Sequence changes in a minibinder against a DUF2384 domain-containing protein

Target, a DUF2384 domain-containing protein from Sphingomonas: MATSLSLEDLPQAATPARARAIEQGLPVKMLRVLMRTYELGPAELSRMIAPRRTLERRLQSNERLTAEESDRLARLMRVLDLAESIFDDRASAVGWLSAPKRAFDEAAAFDLLKTEAGGRVVEDQLLRLKHGFFA

Starting binder: MKLSEEEIEKLLIEGYEIVKEKLSEPEEVDKEKYDELSKAFNAFDDDFSVTLYNLIKRHLGIDSEFFQILLAAIIVNYLEKQ

Predicted starting complex, target first:
């Protein structure tokens, strides 16, 4: 008999394995996938993940990200996913995240993503857009 | 390598079963196995990896953080079948 557990329930159930993968360092391939998917380059990613020289070295040598870099990448992926769901268009989502915002003291959302606290600010703003946009 | 969208969806379901099998027990990281998985993932076809990422996001609605683990499980399952 097939289980009733759906793939939507899987993220919570896989949380320990995800945390362990982040601690061990995510494969650099994750950066390449994101770069191709959202048309982001090392210049944009250096605002969020690691200094540009470091990112270029990891990409060139297939070196795994550190735990801190991996945590930042996971945060970026979460923010991109949320923004994409709001705007229904990847270019529009990236555009919003790139543009200076009054809510962020004229910084772009991307500039806040290096830290967990900054990430929460960006997520809160996106959630307000989502609910206010449809209310 | 090139797979139909139907074949890729089958791989997603099989990868889900792999991850589900581990739900009830703590999993310790085997560093050597993780290093091997990371190398295989890095060498895996980029176009296929982007296709899987898009399928995961479009059809499953799964948080992008989870994407790493599901993708790794799918690739391992796929490589074992070759």
């Amino acid at each position: 008999m097939a289980t009733s557990l759906s793939l939507e329930d899987l993220p919570q159930a896989a949380t320990p394995a995800r945390a362990r993968a982040i601690e061990q360092g995510l494969p650099v391939k994750m950066l390449r996938v994101l770069m191709r998917t959202y048309e982001l380059g090392p210049a944009e990613l250096s605002r969020m993940i690691a200094p540009r020289r470091t990112l270029e070295r990891r990409l060139q040598s297939n070196e795994r990200l550190t735990a801190e870099e991996s945590d930042r990448l996971a945060r970026l992926m979460r923010v991109l996913d949320l923004a994409e769901s709001i705007f229904d268009d990847r270019a529009s989502a990236v555009g919003w995240l790139s543009a200076p915002k009054r809510a962020f003291d004229e910084a772009a959302a991307f500039d806040l993503l290096k830290t967990e606290a900054g990430g929460r600010v960006v997520e809160d703003q996106l959630l307000r857009l989502k609910h206010g946009f449809f209310a | 390598m090139k797979l139909s969208e139907e074949e890729i969806e089958k791989l997603l379901i099989e990868g889900y079963e792999i991850v589900k099998e581990k739900l009830s027990e703590p999993e310790e990281v085997d560093k050597e196995k993780y290093d091997e998985l990371s190398k295989a993932f890095n060498a895996f076809d980029d176009d296929f990896s982007v296709t899987l990422y898009n399928l995961i996001k479009r059809h499953l609605g799964i948080d992008s953080e989870f994407f790493q683990i599901l993708l790794a499980a799918i690739i391992v399952n796929y490589l074992e079948k070759q």

All structures and outcomes are computational predictions, and none has been confirmed by experiment.

1. The prediction for the binder changes E27I, F44W, L60F and Q68Y is improved binding. On binder helix 3, L60 touches only target L7, whereas the larger F60 covers target L5, S6 and L7. Binder I27 loses a backbone hydrogen bond to target R20, W44 keeps one to target K29, and Y68 retains target M30 but leaves L26. Broader nonpolar contact may help, but the pose shifts and no change is isolated. This candidate becomes the parent sequence.

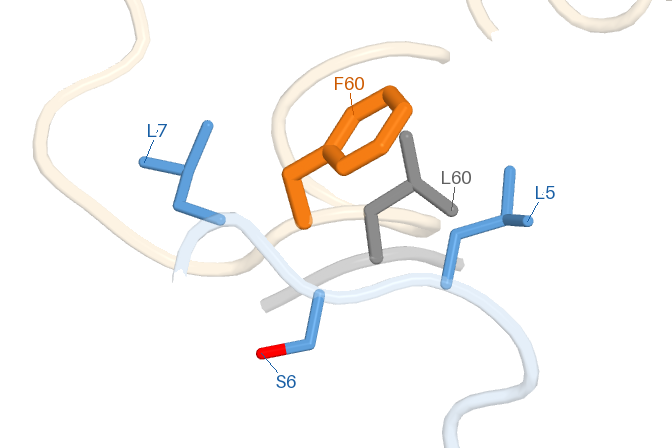
L60F is shown with the old side chain in gray, the new one in orange and target L5, S6 and L7 in blue. In every panel, a dashed line is a polar contact in that particular model; the text counts only contacts that most of the models share.

2. Here Y16I, Y34D, F41W and V50K are examined. Predicted binding is greatly diminished, and the binder cannot be placed reliably. In the parent sequence, Y16 lies against target L5 and L10, Y34 hydrogen-bonds to the backbone of target G25, F41 covers target P27, K29 and M30, and V50 meets target V33 and R36. Putting charges at two packing positions may be costly, although the effects cannot be separated.

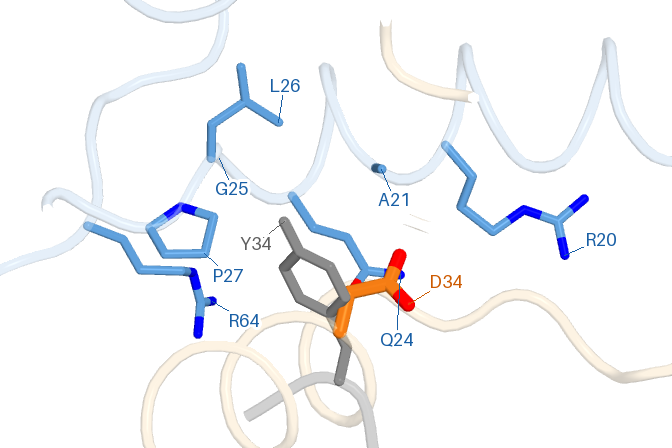
Y34D is overlaid on the parent pose with target R20, A21, Q24, G25, L26, P27 and R64.

3. S49W can be regarded as a large downgrade to predicted binding. The serine on helix 3 touches target K29, and tryptophan also reaches target V33. Elsewhere, binder N42 loses its hydrogen bond to the backbone of target K29, and binder Y53 and E65 leave target M77. The bulky ring may gain its contact by unsettling other parts of the interface.

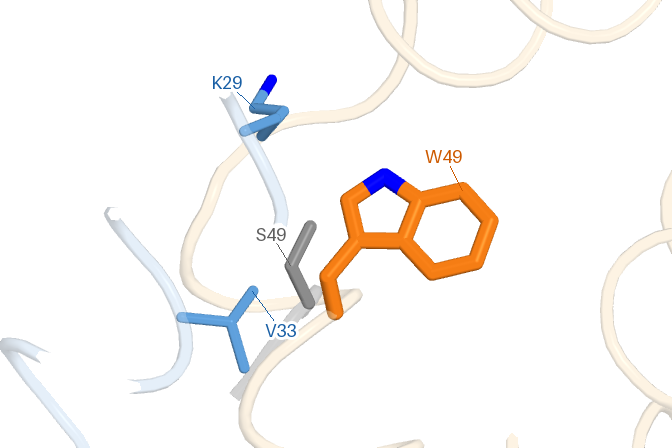
S49W is shown with target K29 and V33.

4. If S49A is adopted, the parent sequence is expected to be roughly matched as a binder. Alanine touches target K29 as serine does, suggesting that the hydroxyl contributes little and either small residue fits. The parent sequence keeps serine.

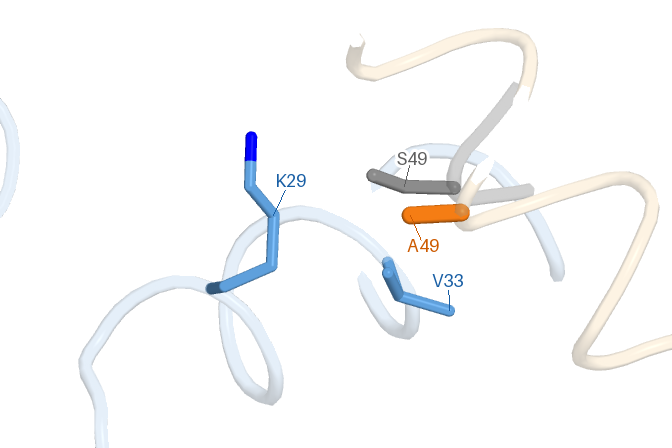
S49A is shown with target K29 and V33.

5. The prediction for L23K, N42W and F60M is severely impaired binding, with no dependable pose. In the parent sequence, L23 grazes target P11, N42 hydrogen-bonds to the backbone of target K29, and F60 covers target L5 to L7. Losing the compact amide at 42 or the ring at 60 could account for the decline.

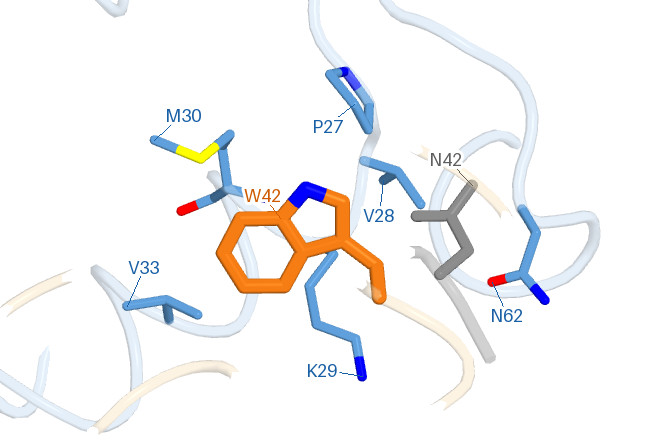
N42W is overlaid on the parent pose with target P27, V28, K29, M30, V33 and N62.

6. Here A72F is examined. Predicted binding is enhanced by it. The alanine on helix 4 makes no lasting contact, whereas phenylalanine reaches target P27 and M30, which binder F41 also touches. The ring probably fills out the packing around these nonpolar side chains. The change is carried forward.

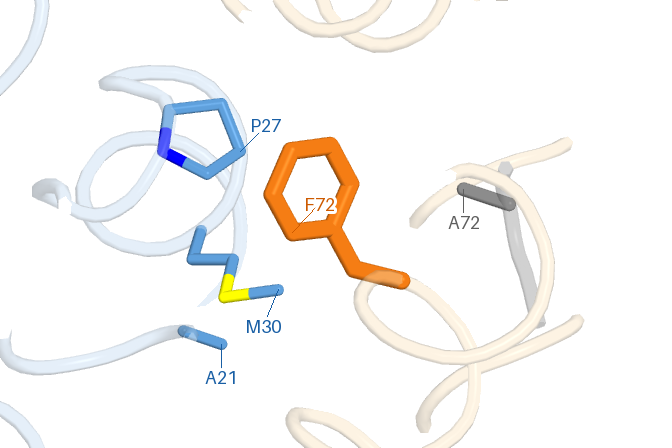
A72F is shown with target A21, P27 and M30, with the old binder overlaid on the new pose.

7. L23E, F41Y, L70A and A73G amount to a large downgrade to modelled binding. Binder Y41 keeps the partners of phenylalanine, but the other positions disengage: 23 from target P11, A13 and A14, 70 from target A14, and 73 from target A17. This alanine-rich surface likely needs nonpolar cover, which a carboxylate and shortened side chains supply poorly.

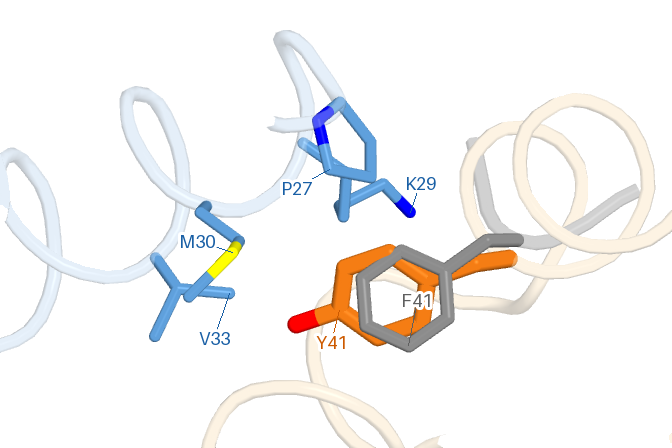
F41Y is shown with target P27, K29, M30 and V33.

8. If Y34M, D46S, E65K and F66M are adopted, the parent sequence is predicted to remain by far the better binder. No reliable pose emerges. The changes remove the acids that pair binder D46 with target K29 and binder E65 with target R18, along with two interface rings. Lysine at 65 may also repel target R18.

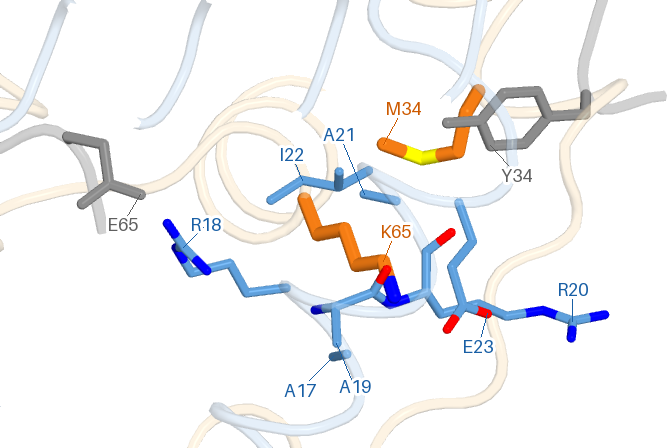
E65K and Y34M are overlaid on the parent pose with target residues A17 to E23.

9. The prediction for E21I, F66T and A73Y is improved binding. On helix 4, A73 touches only target A17, while tyrosine adds contact with target A21 and a hydrogen bond to target R20. Binder T66 keeps target L7 and R18 but gives up A14 and T15, and binder position 21 has no stable contact in either form. The tyrosine is a plausible contributor, though not isolated here. All three changes enter the parent sequence.

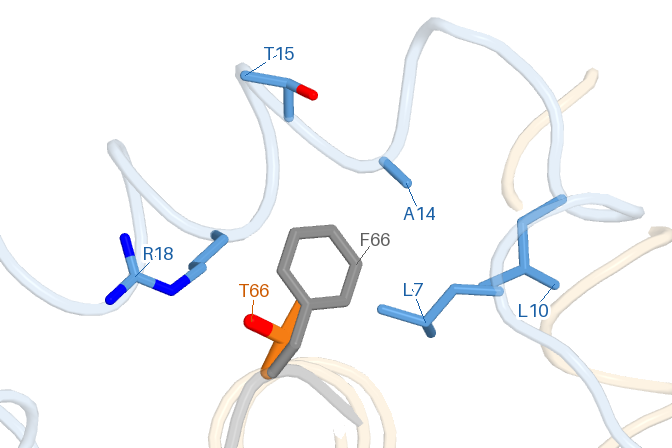
F66T is shown with target L7, L10, A14, T15 and R18.

10. Here W44M, S49W and N77D are examined. Computed binding is diminished by them. Binder loop residue 44 loses its backbone hydrogen bond to target K29, W49 presses on target K29 and V33, and D77 gains a hydrogen bond to target Q24 and a salt bridge to target R64. Binder Y34 meanwhile loses its bonds to the backbone of target A21 and G25, which may help outweigh the gains.

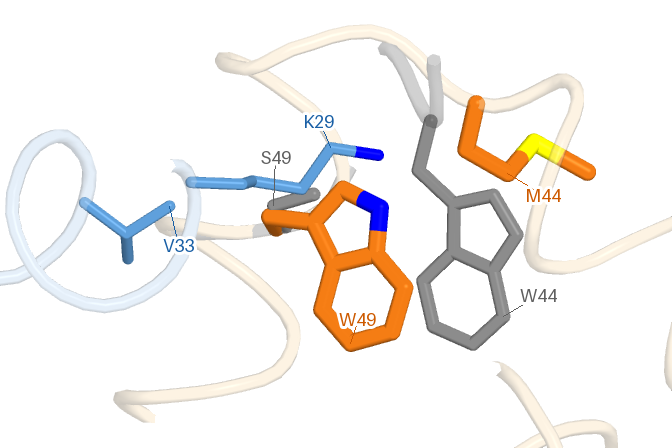
S49W and W44M are shown with target K29 and V33.

11. S49W alone, now on the updated parent sequence, represents a downgrade to predicted binding. Serine only brushes target K29 and V33, and tryptophan rests against both. Binder D46 gains a salt bridge to target R32, but Y34 loses its bond to target A21 and its contact with target Q24. Bulk at 49 again appears to disturb contacts elsewhere.

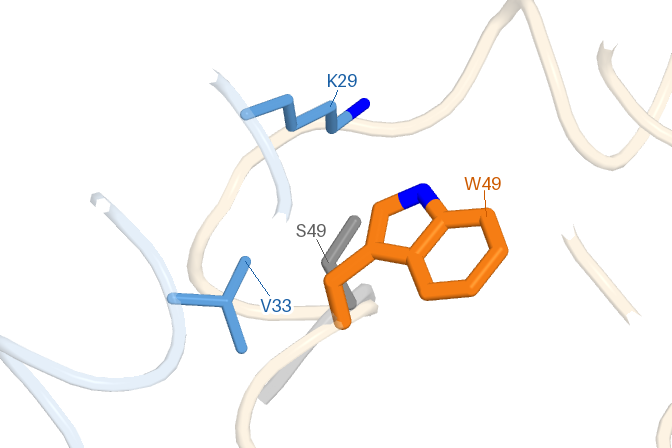
S49W is shown beside target K29 and V33.

12. If Y16L, F41V, G61H and F72M are adopted, the parent sequence is expected to be much the better binder. Binder Y16 covers target L5, S6 and L10, whereas leucine only grazes the last. Binder V41 and M72 both lose target P27 and M30, and H61 makes no lasting contact. Removing aromatic cover from two nonpolar patches is the likely cost.

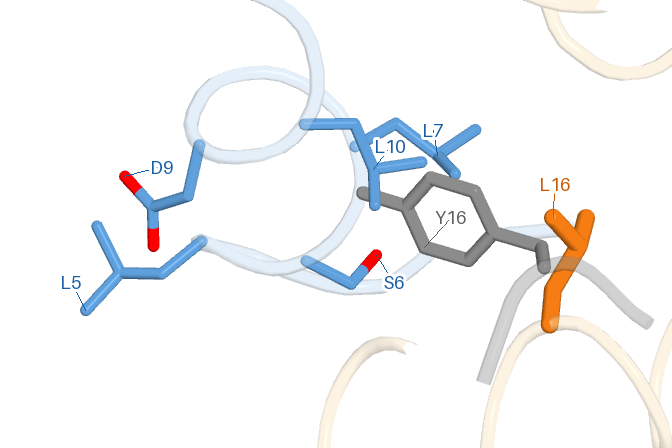
Y16L is shown with target L5, S6, L7, D9 and L10.

13. The prediction for Y16F, S49A, Y53G and I62T is severely impaired binding. Binder F16 still packs but loses the hydrogen bond to the backbone of target S6, and G53 abandons target V33, L34 and T37. Binder A49 touches target K29, and T62 keeps target L82 while adding D81. Y53G is a reasonable suspect, since glycine removes a broad side chain and can destabilize a helix, but it is not tested alone.

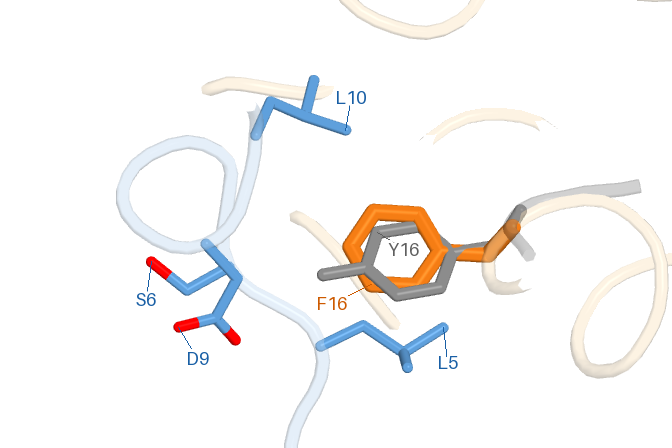
Y16F is shown with target L5, S6, D9 and L10.

14. Here F41N is examined. Predicted binding is diminished by it. Asparagine on helix 2 keeps contact with target K29 but loses target P27 and M30. A small polar amide seems a poor substitute for a ring on this patch, even with binder F72 present.

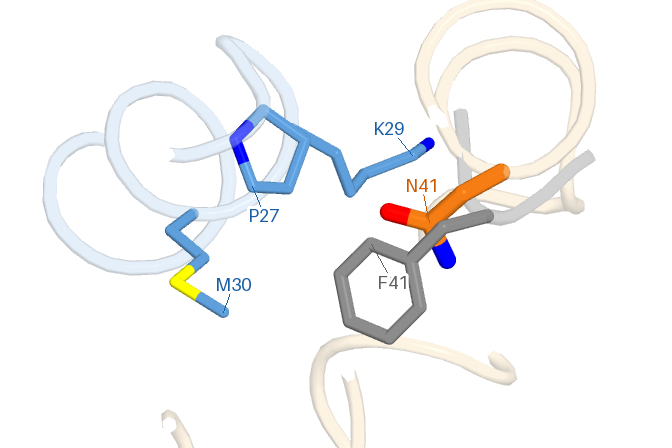
F41N is shown with target P27, K29 and M30.

15. Y73E can be regarded as a downgrade to computed binding. Glutamate still touches target A17 and A21 and replaces the hydrogen bond to target R20 with a salt bridge. However, binder Y34 loses its bonds to the backbone of target A21 and G25. The ring may suit the alanine surface better and help keep Y34 seated.

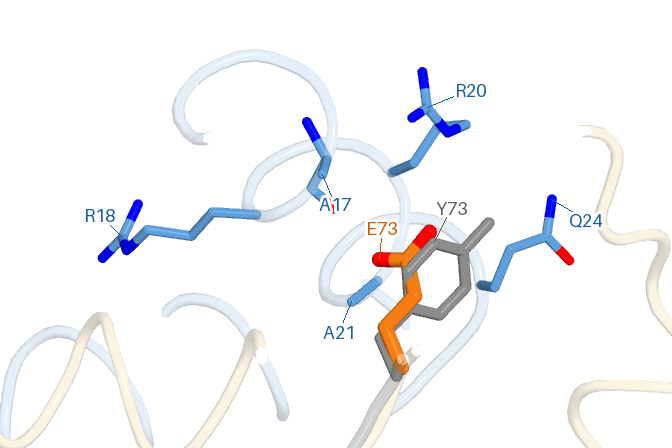
Y73E is shown with target A17, R18, R20, A21 and Q24.

16. If L12I, Y34G, F60W and G61A are adopted, the parent sequence is predicted to be the far stronger binder. Binder G34 makes only a backbone hydrogen bond to target R64, forfeiting the tyrosine's contacts with target A21, Q24 and G25. Binder W60 loses target L7, and positions 12 and 61 lose marginal contacts. The missing tyrosine may matter most, though its share is unresolved.

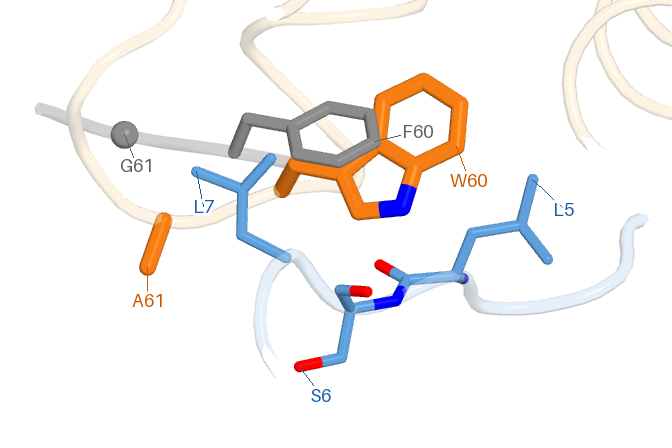
F60W and G61A are shown with target L5, S6 and L7.

17. The prediction for Y34K, H59Y, F60L and E65R is severely impaired binding, and the pose is uncertain. In the parent sequence, Y34 lies against target R64 and E65 pairs with target R18, so both new positive charges could face arginines. Repulsion is plausible, as is poorer packing of binder positions 59 and 60 around target L5.

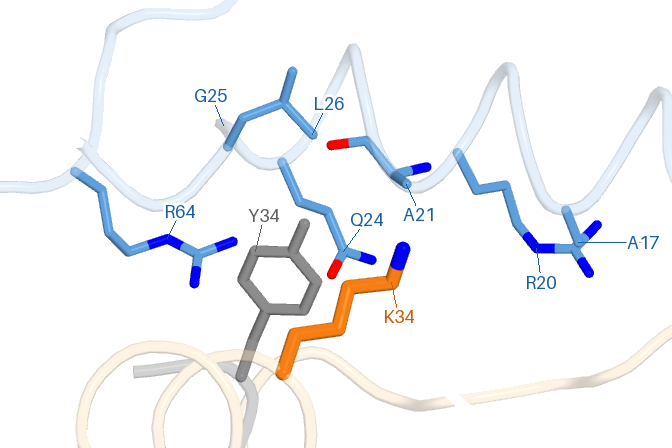
Y34K is shown with target A17, R20, A21, Q24, G25, L26 and R64.

18. Here S49W, T51I and N54K are examined. Modelled binding is diminished by them. Binder W49 again lies against target K29 and V33, position 51 stays out of contact, and K54 loses the asparagine's hydrogen bond to target R90. Lysine probably suits that arginine poorly, but S49W alone already lowers predicted binding.

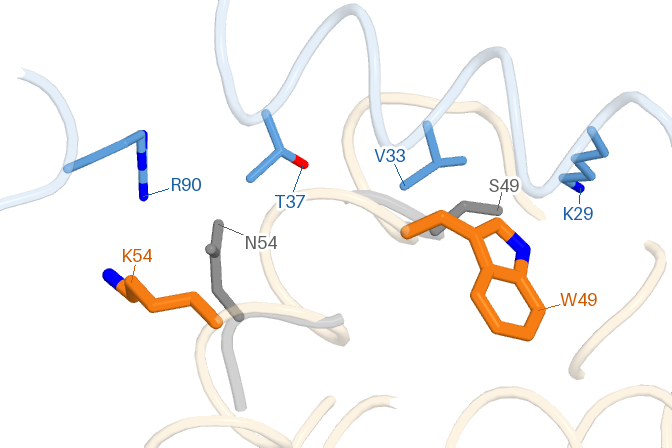
S49W and N54K are shown with target K29, V33, T37 and R90.

The best design is candidate 9, which has a confidently modelled interface and is predicted to bind far better than the starting binder. It carries E21I, E27I, F44W, L60F, F66T, Q68Y, A72F and A73Y.

Final binder: MKLSEEEIEKLLIEGYEIVKIKLSEPIEVDKEKYDELSKAFNAWDDDFSVTLYNLIKRHFGIDSETFYILLFYIIVNYLEKQ

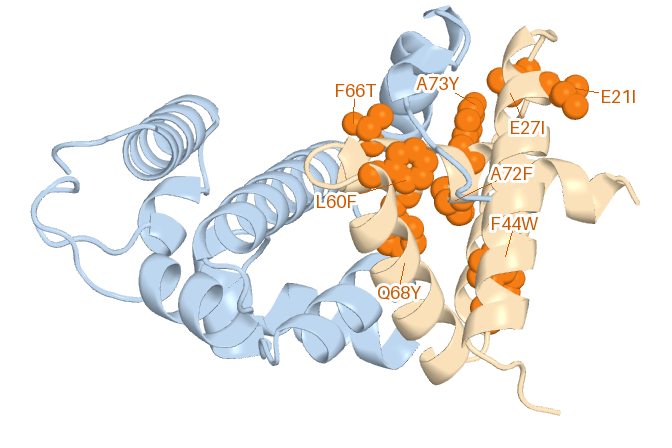
The final complex is shown with the target in pale blue, the binder in pale orange and side chains that differ from the start as orange spheres.

The predictions favor aromatic side chains over the target's nonpolar patches. Single changes support binder F41 and F72 on target P27 and M30, and tyrosine over glutamate at binder position 73, beside target A17, R20 and A21. Combined changes suggest, less directly, keeping binder Y16 and F60 on the target's L5 to L10 segment, binder Y53 on target V33, L34 and T37, and binder L23 and L70 around target A14.

For polar contacts, the favored design has binder Y34 hydrogen-bonding to the backbone of target A21 and G25, and binder amides N42 and N54 engaging target K29 and R90. Binder acids D35, D46, D47 and E65 pair with target R64, K29, R36 and R18, respectively, and binder K57 with target D81 and E84, although none of these positions is tested alone. The predictions favor serine or alanine at binder position 49 and consistently disfavor tryptophan there. They also disfavor candidates that strip interface rings or place positive charges opposite target arginines.